# Fitting a nanobody to a coral pyrophosphatase-like protein

How can a binder cover a greasy surface while also satisfying the charges beside it? That is the problem posed by this site on dTTP/UTP pyrophosphatase-like isoform X2 from Montipora, where strands carrying aromatic and aliphatic side chains lie next to acidic groups. Burying nonpolar surface is generally favorable, but burying a carboxylate without a partner is costly.

Target sequence, possibly a single domain: MFWKIPSKRPWKWQEELIESRYTPAEHIVCGTSPLGAPEEKKEHLIIGADTVVVLNDKILEKPKDKDNAFEMLQSLSGKNHKVFSGVTLVQGDLSKAGEDSNIVQFYEETLVSFGHLTDDVIHGYIKTGEPMDKAGSYGIQGIGGTLVKSIQGDYFNVMGFPLYHFCLQIRKLFESKTSLYK

Starting nanobody: EVQLQASGGGFVQPGGSLRLSCAASGYTSGIFGVGWFRQAPGKEREFVSAIFDPSPPITYYADSVKGRFTISRDNSKNTVYLQMNSLRAEDTATYYCAPALGLRGPRTPANYAYWGQGTQVTVSS

Modelled complex:
Amino acid sequence: MFWKIPSKRPWKWQEELIESRYTPAEHIVCGTSPLGAPEEKKEHLIIGADTVVVLNDKILEKPKDKDNAFEMLQSLSGKNHKVFSGVTLVQGDLSKAGEDSNIVQFYEETLVSFGHLTDDVIHGYIKTGEPMDKAGSYGIQGIGGTLVKSIQGDYFNVMGFPLYHFCLQIRKLFESKTSLYK
Amino acid sequence: EVQLQASGGGFVQPGGSLRLSCAASGYTSGIFGVGWFRQAPGKEREFVSAIFDPSPPITYYADSVKGRFTISRDNSKNTVYLQMNSLRAEDTATYYCAPALGLRGPRTPANYAYWGQGTQVTVSS
Repeated sequence: MFWKIPSKRPWKWQEELIESRYTPAEHIVCGTSPLGAPEEKKEHLIIGADTVVVLNDKILEKPKDKDNAFEMLQSLSGKNHKVFSGVTLVQGDLSKAGEDSNIVQFYEETLVSFGHLTDDVIHGYIKTGEPMDKAGSYGIQGIGGTLVKSIQGDYFNVMGFPLYHFCLQIRKLFESKTSLYK
Repeated sequence: EVQLQASGGGFVQPGGSLRLSCAASGYTSGIFGVGWFRQAPGKEREFVSAIFDPSPPITYYADSVKGRFTISRDNSKNTVYLQMNSLRAEDTATYYCAPALGLRGPRTPANYAYWGQGTQVTVSS
């Protein structure tokens, strides 16, 4: 999953995330663009993100069919599993092909605990259709939230993007660049 | 910036063993996956093994090395190892390690970038 956004205005990304119903960090990273000047090279930040549901040493993908969804949910019942996201940030001027790019990688891990699930609960959830396009056969932000007993870590990571950690990394990138461009 | 250095190659007889190392340099490394690939002269890069960061780690092996090679990580040394046992002549290649860009496609070269210098492994009598 990739986004291409202007790297000089990181607070616009937080505003867009707010409009998409994310709760961003309280601190906003300020841009350094001169007022009113459409300047120079357009630096871009390319964001690559990938999120998986992990039970022990196995990645749980989207279910193939309803029987597979049942097997996945049964395997998660009463257990802890992890949602793991890897993020790659590539910063550079897209108008300059082949130039050195600045790359930053980070990851986020959230522990998710399911309650005990009876066969009736699992069948009822599958009947909603919600599991069928979701890794691990559940979505925490929908009806599948009723299956989750607790989490330890970032809720937005479970939704599919480690929002707080991302904002920290963005802030670090722009603070570093501000220092370089005195 | 992410930098990985592959080392530990050498000359070994068939049936022998080698351990390759892939070490990250620098302070911070947010690397969430490392893949080993190999390339013999005149051939394309071939997947060997990969390890991804969930705890416990998720490991992948090419069918040709399964049961003979073991990938592991030592977080205290920020190093990934590839233990190669029962080596065969067809294992002769330059071995490369690289960070993964994503969690899907663990066997696909396009999922990896920043290929460093490789280390030569030669298996011959």

Residues are numbered sequentially along each chain, not by an antibody scheme. Every structure and outcome here comes from computation, not from an assay.

Initially, the nanobody's CDR1 rests on the target's strands around Gly86 and Tyr107, CDR2 covers target Val54 and Phe84, and CDR3 stretches between target Asp50 and Ile103. Each design is compared with the parent, the best design so far, and its changes are dropped unless it becomes the new parent.

## 1. D53V and L103F

With D53V and L103F in place, the target is predicted to be engaged far better than by the parent. In CDR2, Val53 lies against target Phe84 and Tyr107 as aspartate did, probably sparing the cost of burying a charge. In CDR3, Phe103 keeps leucine's backbone hydrogen bond to target Asp50 and its packing there and on Val52, Phe84, Ser85 and Gly86. A flat ring may fill this patch better, though neither change is tested alone. This design becomes the parent.

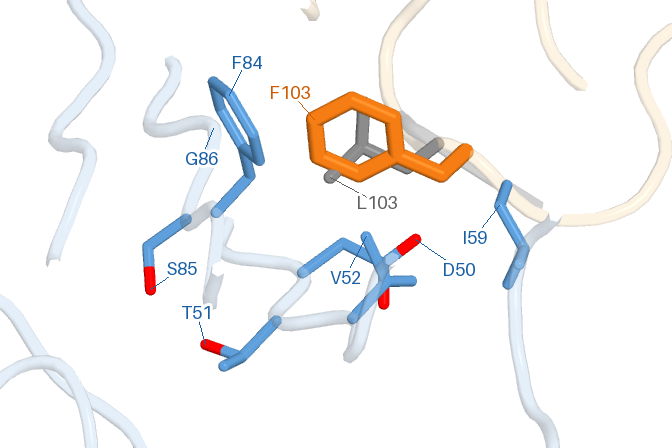
L103F among target Asp50, Val52, Phe84 and Gly86, with the old side chain gray, the new one orange and target residues blue. Dashes in these pictures mark polar contacts in a single prediction; the description keeps to bonds found in a majority of the models.

## 2. S29F and G102R

When it comes to S29F and G102R, predicted binding gets much worse. The parent's Ser29 (CDR1) has no steady contact, and its Gly102 (CDR3) only grazes target Asp50. Both gain bulk, but the complex cannot be modelled reliably, leaving the cause open.

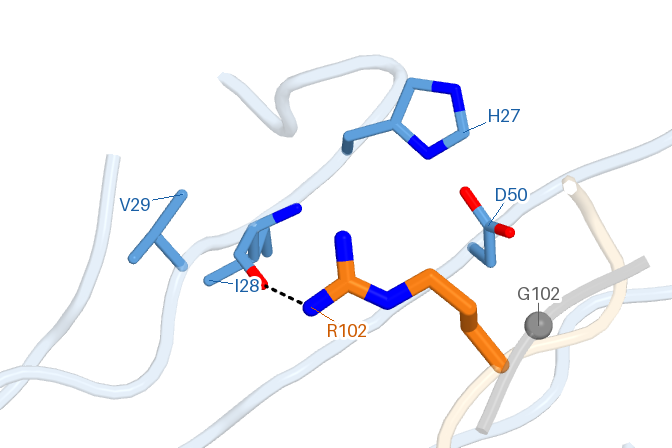
G102R with target His27, Ile28, Val29 and Asp50.

## 3. S29F and A113G

If S29F and A113G are applied, binding is predicted to go down. The binder's Phe29 merely brushes target Gln105 and Phe106, while CDR3 position 113 has no stable contact before or after. The contacts do not explain the loss.

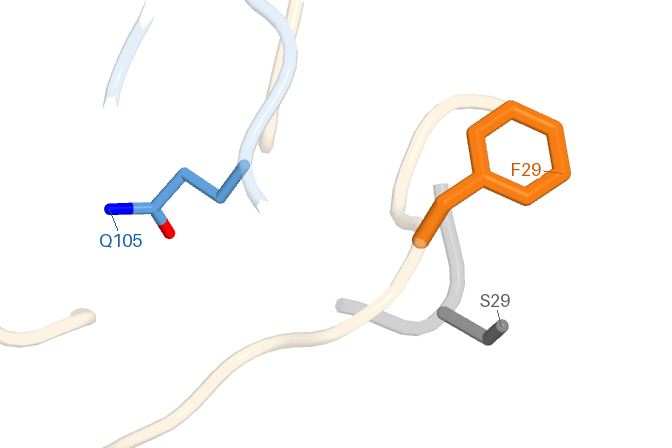
S29F near target Gln105.

## 4. G30N and F103L

If G30N and F103L are engineered in, the target is expected to find the binder a much looser partner. In CDR1, Asn30 loses glycine's faint contact with target Gln105 through Tyr107. The binder's Leu103 stays on the nonpolar patch but gives up both packing and the backbone bond at target Asp50. A new salt bridge from binder Arg104 to target Glu61 apparently cannot compensate.

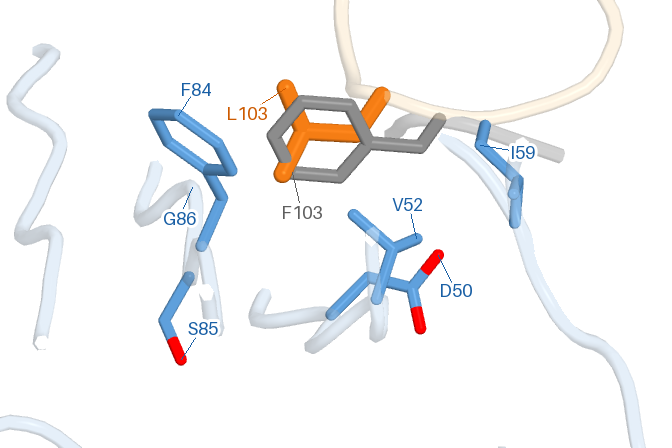
F103L beside target Asp50, Val52, Phe84 and Gly86.

## 5. G30N and R104G

As long as G30N and R104G are included, the binder is predicted to fall far short of the parent. The parent's Arg104 (CDR3) forms a salt bridge with target Asp50 and a hydrogen bond to the backbone of target Thr51. Glycine has no side chain for either job, but no dependable pose emerges, and G30N may share the blame.

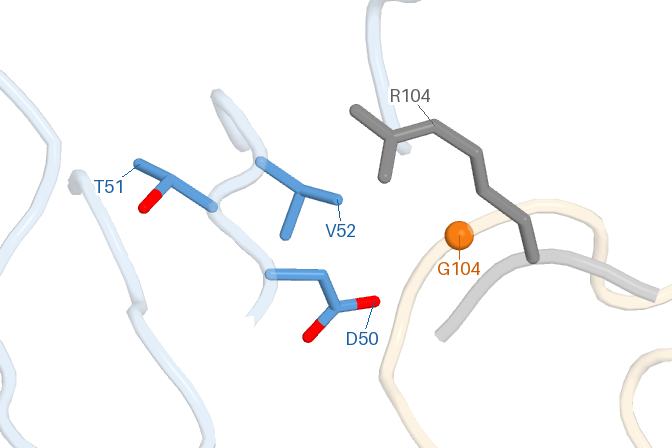
R104G with target Asp50, Thr51 and Val52.

## 6. G102E and R104E

G102E and R104E together are expected to weaken binding. The binder's Glu102 presses a negative charge against target Asp50, while Glu104 loses arginine's bonds and hardly reaches that aspartate. Repulsion and a lost salt bridge are plausible causes.

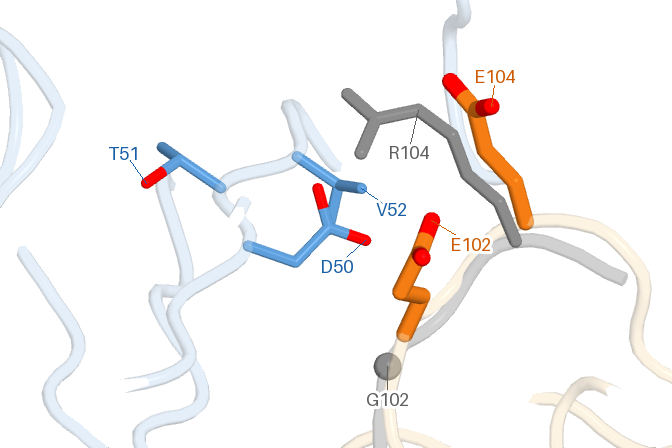
R104E and G102E near target Asp50, Thr51 and Val52.

## 7. F32M and F103V

With F32M and F103V in place, modelled engagement is far worse than the parent's. The parent's Phe32 (CDR1) covers target Gly86, Val87, Gln105 and Tyr107; methionine lets go of Tyr107. The binder's shorter Val103 no longer reaches target Phe84, Ser85 or Gly86, and its Arg104 loses the salt bridge. Removing both rings probably leaves the strands poorly covered.

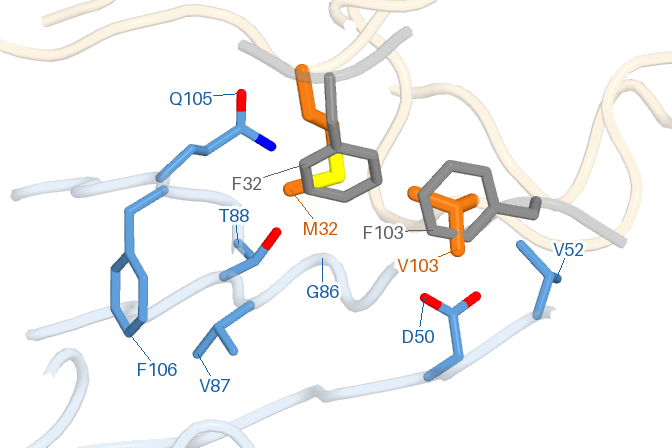
F103V and F32M with target Asp50, Val52, Gly86 and Gln105.

## 8. F32Y and F103I

For F32Y and F103I, predicted binding gets much worse. The binder's Tyr32 adds a hydrogen bond to target Thr88 and packing on Phe84 and Phe106. Its Ile103 touches the same residues as phenylalanine, but binder positions 103 and 104 both lose their backbone bonds to target Asp50. A side chain that branches close to the backbone may seat this loop badly.

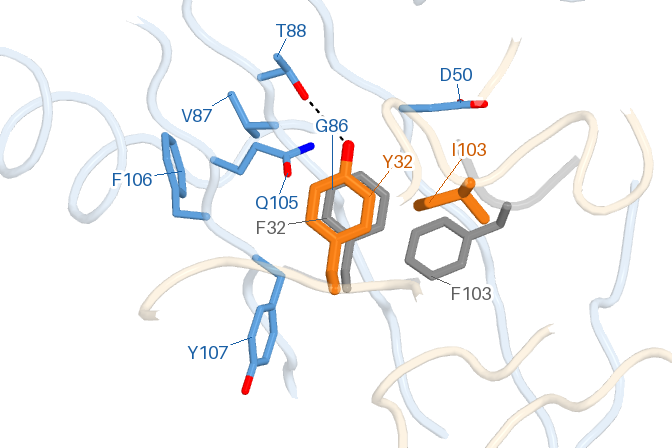
F32Y and F103I with target Asp50, Gly86, Thr88 and Tyr107.

## 9. F32Y and P56A

If F32Y and P56A are applied, predicted binding stays about flat, and the parent is kept. The binder's Tyr32 again bonds to target Thr88. In CDR2, Ala56 packs on target Asp57, which proline only skimmed. Tyrosine thus seems tolerated, pointing to F103I as the likelier liability in design 8.

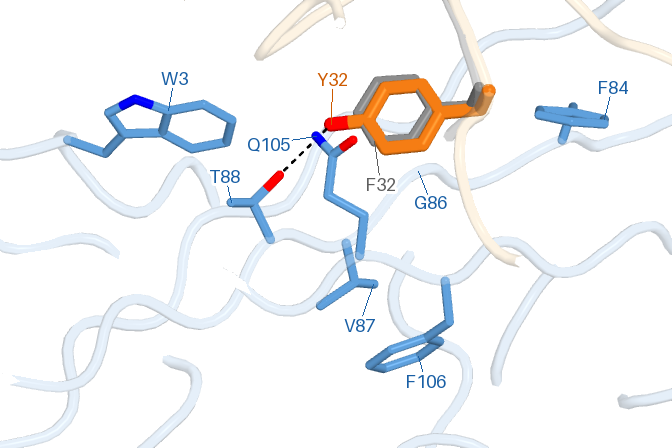
F32Y with target Phe84, Gly86, Thr88 and Gln105.

## 10. F103L and A113G

With F103L and A113G engineered in, the target should find the binder a much looser partner, by prediction. The binder's Leu103 loses target Asp50 and Phe84, and although Gly113 makes no steady contact, CDR3 also releases target Gln105 and Ile103. The echo of design 4 suggests that the ring helps seat the loop.

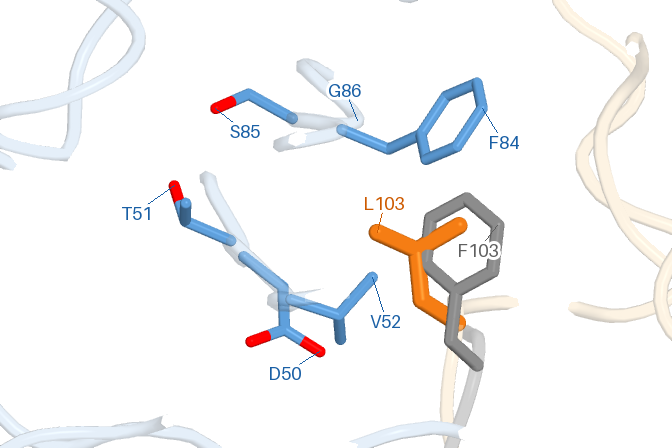
F103L near target Asp50, Val52 and Phe84, with the old binder laid onto the new pose.

## 11. F32H and Y114F

As long as F32H and Y114F are included, the binder is predicted to underperform the parent. The smaller, more polar His32 loses target Val87 and Gln105. At the end of CDR3, Phe114 keeps tyrosine's contact with target Ile103 and adds Thr88 and Val90. The thinner packing in CDR1 may outweigh that gain.

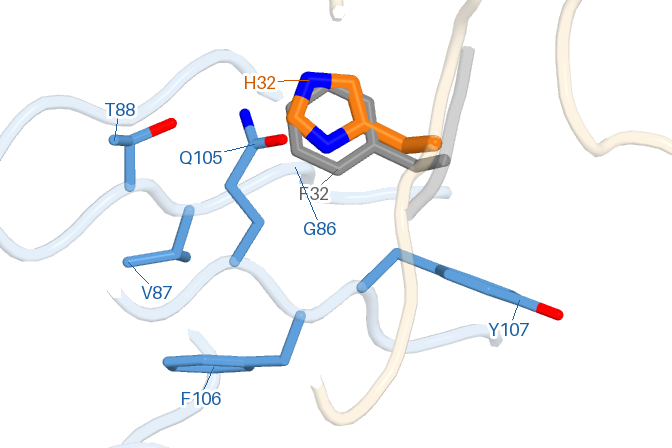
F32H with target Gly86, Val87, Gln105 and Tyr107.

## 12. F32L and F103I

F32L and F103I are expected to weaken binding greatly. The binder's Leu32 gains a backbone bond to target Gln105 but loses Val87, and its Ile103 loses target Phe84 and the backbone bond to Asp50. The pose shifts, suggesting that these aliphatic shapes substitute poorly for the rings.

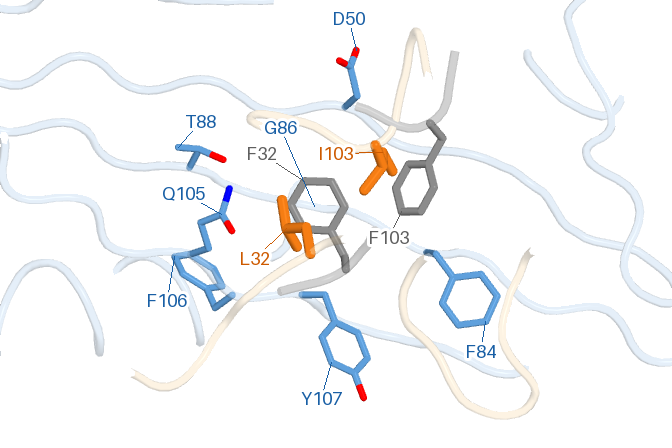
F103I and F32L with target Asp50, Phe84, Gly86 and Tyr107.

## 13. F32W and I58K

With F32W and I58K in place, the target is predicted to be engaged far worse than by the parent. Tryptophan may be too large for the binder's Phe32 site, and lysine brings charge to CDR2 where isoleucine packed on target Val54, Asp57 and Ile59. Without a trustworthy pose, both explanations remain guesses.

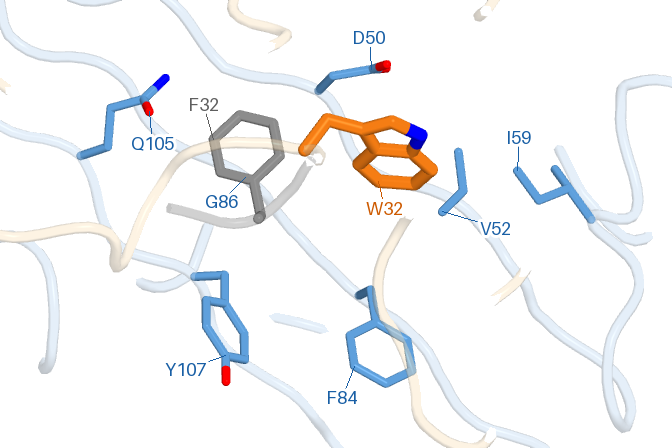
F32W laid onto the parent's pose, with target Phe84, Gly86, Gln105 and Tyr107.

## 14. S55G and G102R

When it comes to S55G and G102R, computed binding gets much worse. In CDR2, Gly55 loses serine's backbone bond to target Lys82. The binder's Arg102 lies against target Asp50 but forms no salt bridge, so it may add bulk and charge for little return.

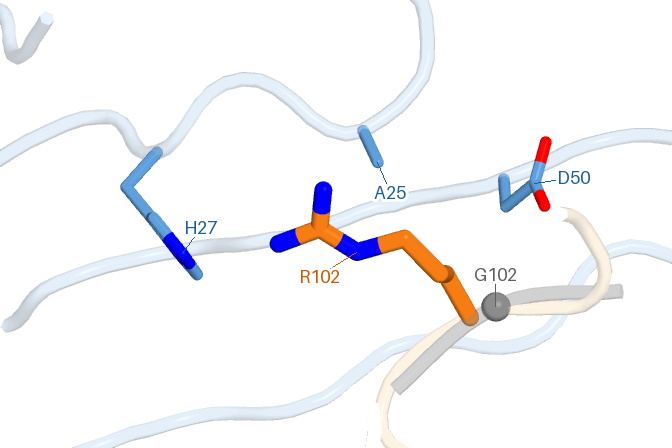
G102R with target Ala25, His27 and Asp50.

## 15. F32Q and Y114M

If F32Q and Y114M are applied, binding is expected to go down. The binder's Gln32 retains only target Gly86 from the ring's footprint, while Met114 still meets target Ile103. Lost CDR1 packing is the likelier cause.

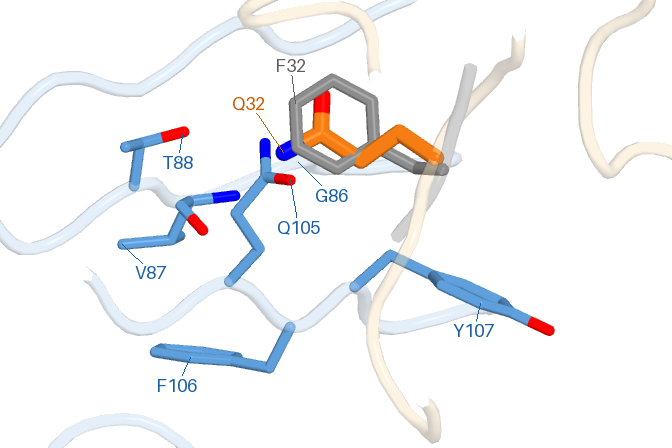
F32Q with target Gly86, Val87, Gln105 and Tyr107.

## 16. P56G and A100L

If P56G and A100L are engineered in, the target is predicted to find the binder a far looser partner. Glycine may slacken CDR2, and leucine may crowd CDR3 where the parent's Ala100 makes a backbone bond to target Gln105. The modelled complex is too uncertain to confirm either idea.

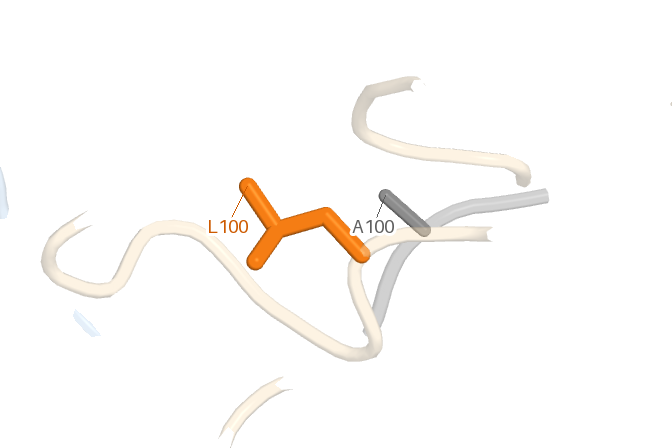
A100L, with no target residue close enough to be drawn.

## 17. R104H and Y114L

As long as R104H and Y114L are included, the binder is predicted to outbind the parent. Its His104 keeps the backbone bond to target Asp50, packs against it, and trades the salt bridge for hydrogen bonds to Asp50 and Glu61. A compact polar ring may suit this acidic corner. The binder's Leu114 still contacts target Ile103, and its Leu101 now packs on target Thr88. The two changes share the credit, and this design becomes the parent.

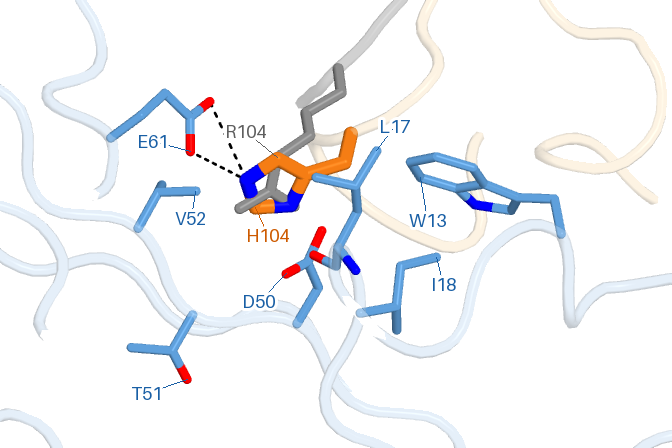
R104H with target Asp50, Thr51, Val52 and Glu61.

## 18. F103L and H104R

F103L and H104R are expected to weaken binding. The binder's Leu103 matches phenylalanine's contacts, and its Arg104 forms salt bridges with target Asp50 and Glu61. Yet the pose shifts, and CDR2 loses some packing, including on target Asn56. Fit may matter more here than added charge pairing.

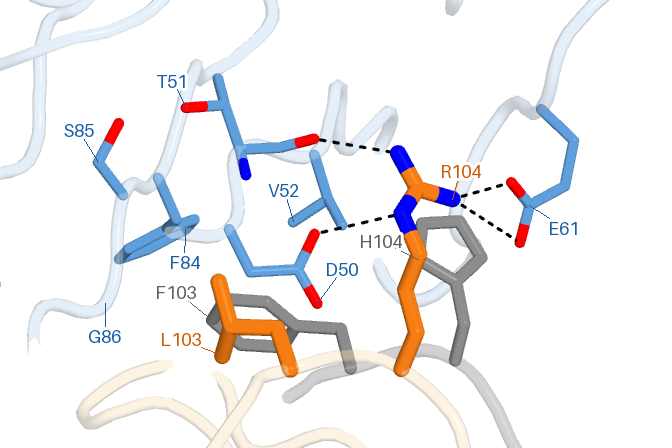
F103L and H104R with target Asp50, Val52, Glu61 and Phe84.

## What this target wants

The best design is number 17, carrying D53V, L103F, R104H and Y114L. It has a confidently modelled interface and is predicted to bind far better than the starting nanobody.

Final sequence: EVQLQASGGGFVQPGGSLRLSCAASGYTSGIFGVGWFRQAPGKEREFVSAIFVPSPPITYYADSVKGRFTISRDNSKNTVYLQMNSLRAEDTATYYCAPALGFHGPRTPANYALWGQGTQVTVSS

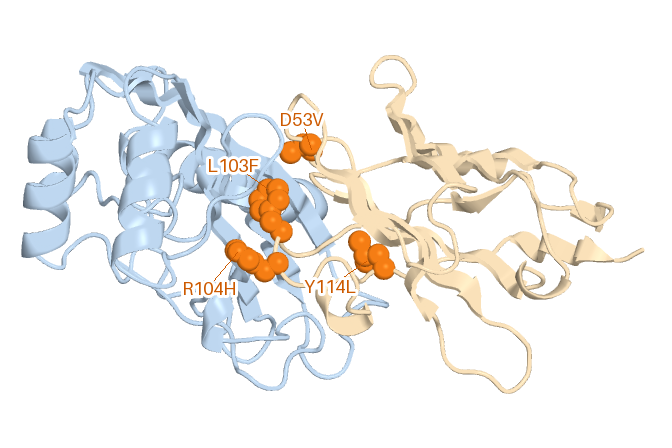
The final complex, with the target pale blue, the binder pale orange and side chains that differ from the start as orange spheres.

The predictions favor aromatic rings at binder positions 103 and 32, both lying over target Gly86. Position 103 does best with phenylalanine, since every design swapping it for leucine, isoleucine or valine falls behind. Position 32 suits phenylalanine and appears to accept tyrosine.

Around these rings, the favored binder has nonpolar Val53 against target Phe84 and Tyr107, Ile58 against target Val54 and Ile59, and a hydrophobic residue at 114 against target Ile103. At the acidic edge, binder position 104 needs a hydrogen-bond donor for target Asp50: arginine serves, and histidine paired with Leu114 does better. CDR3 backbone bonds to target Asp50 and Gln105 appear worth preserving.

The predictions disfavor acidic side chains facing target Asp50, glycine at binder position 104, and bulk in place of binder Gly102 or Ala100. Because changes always come in pairs, these single-position preferences remain inferences.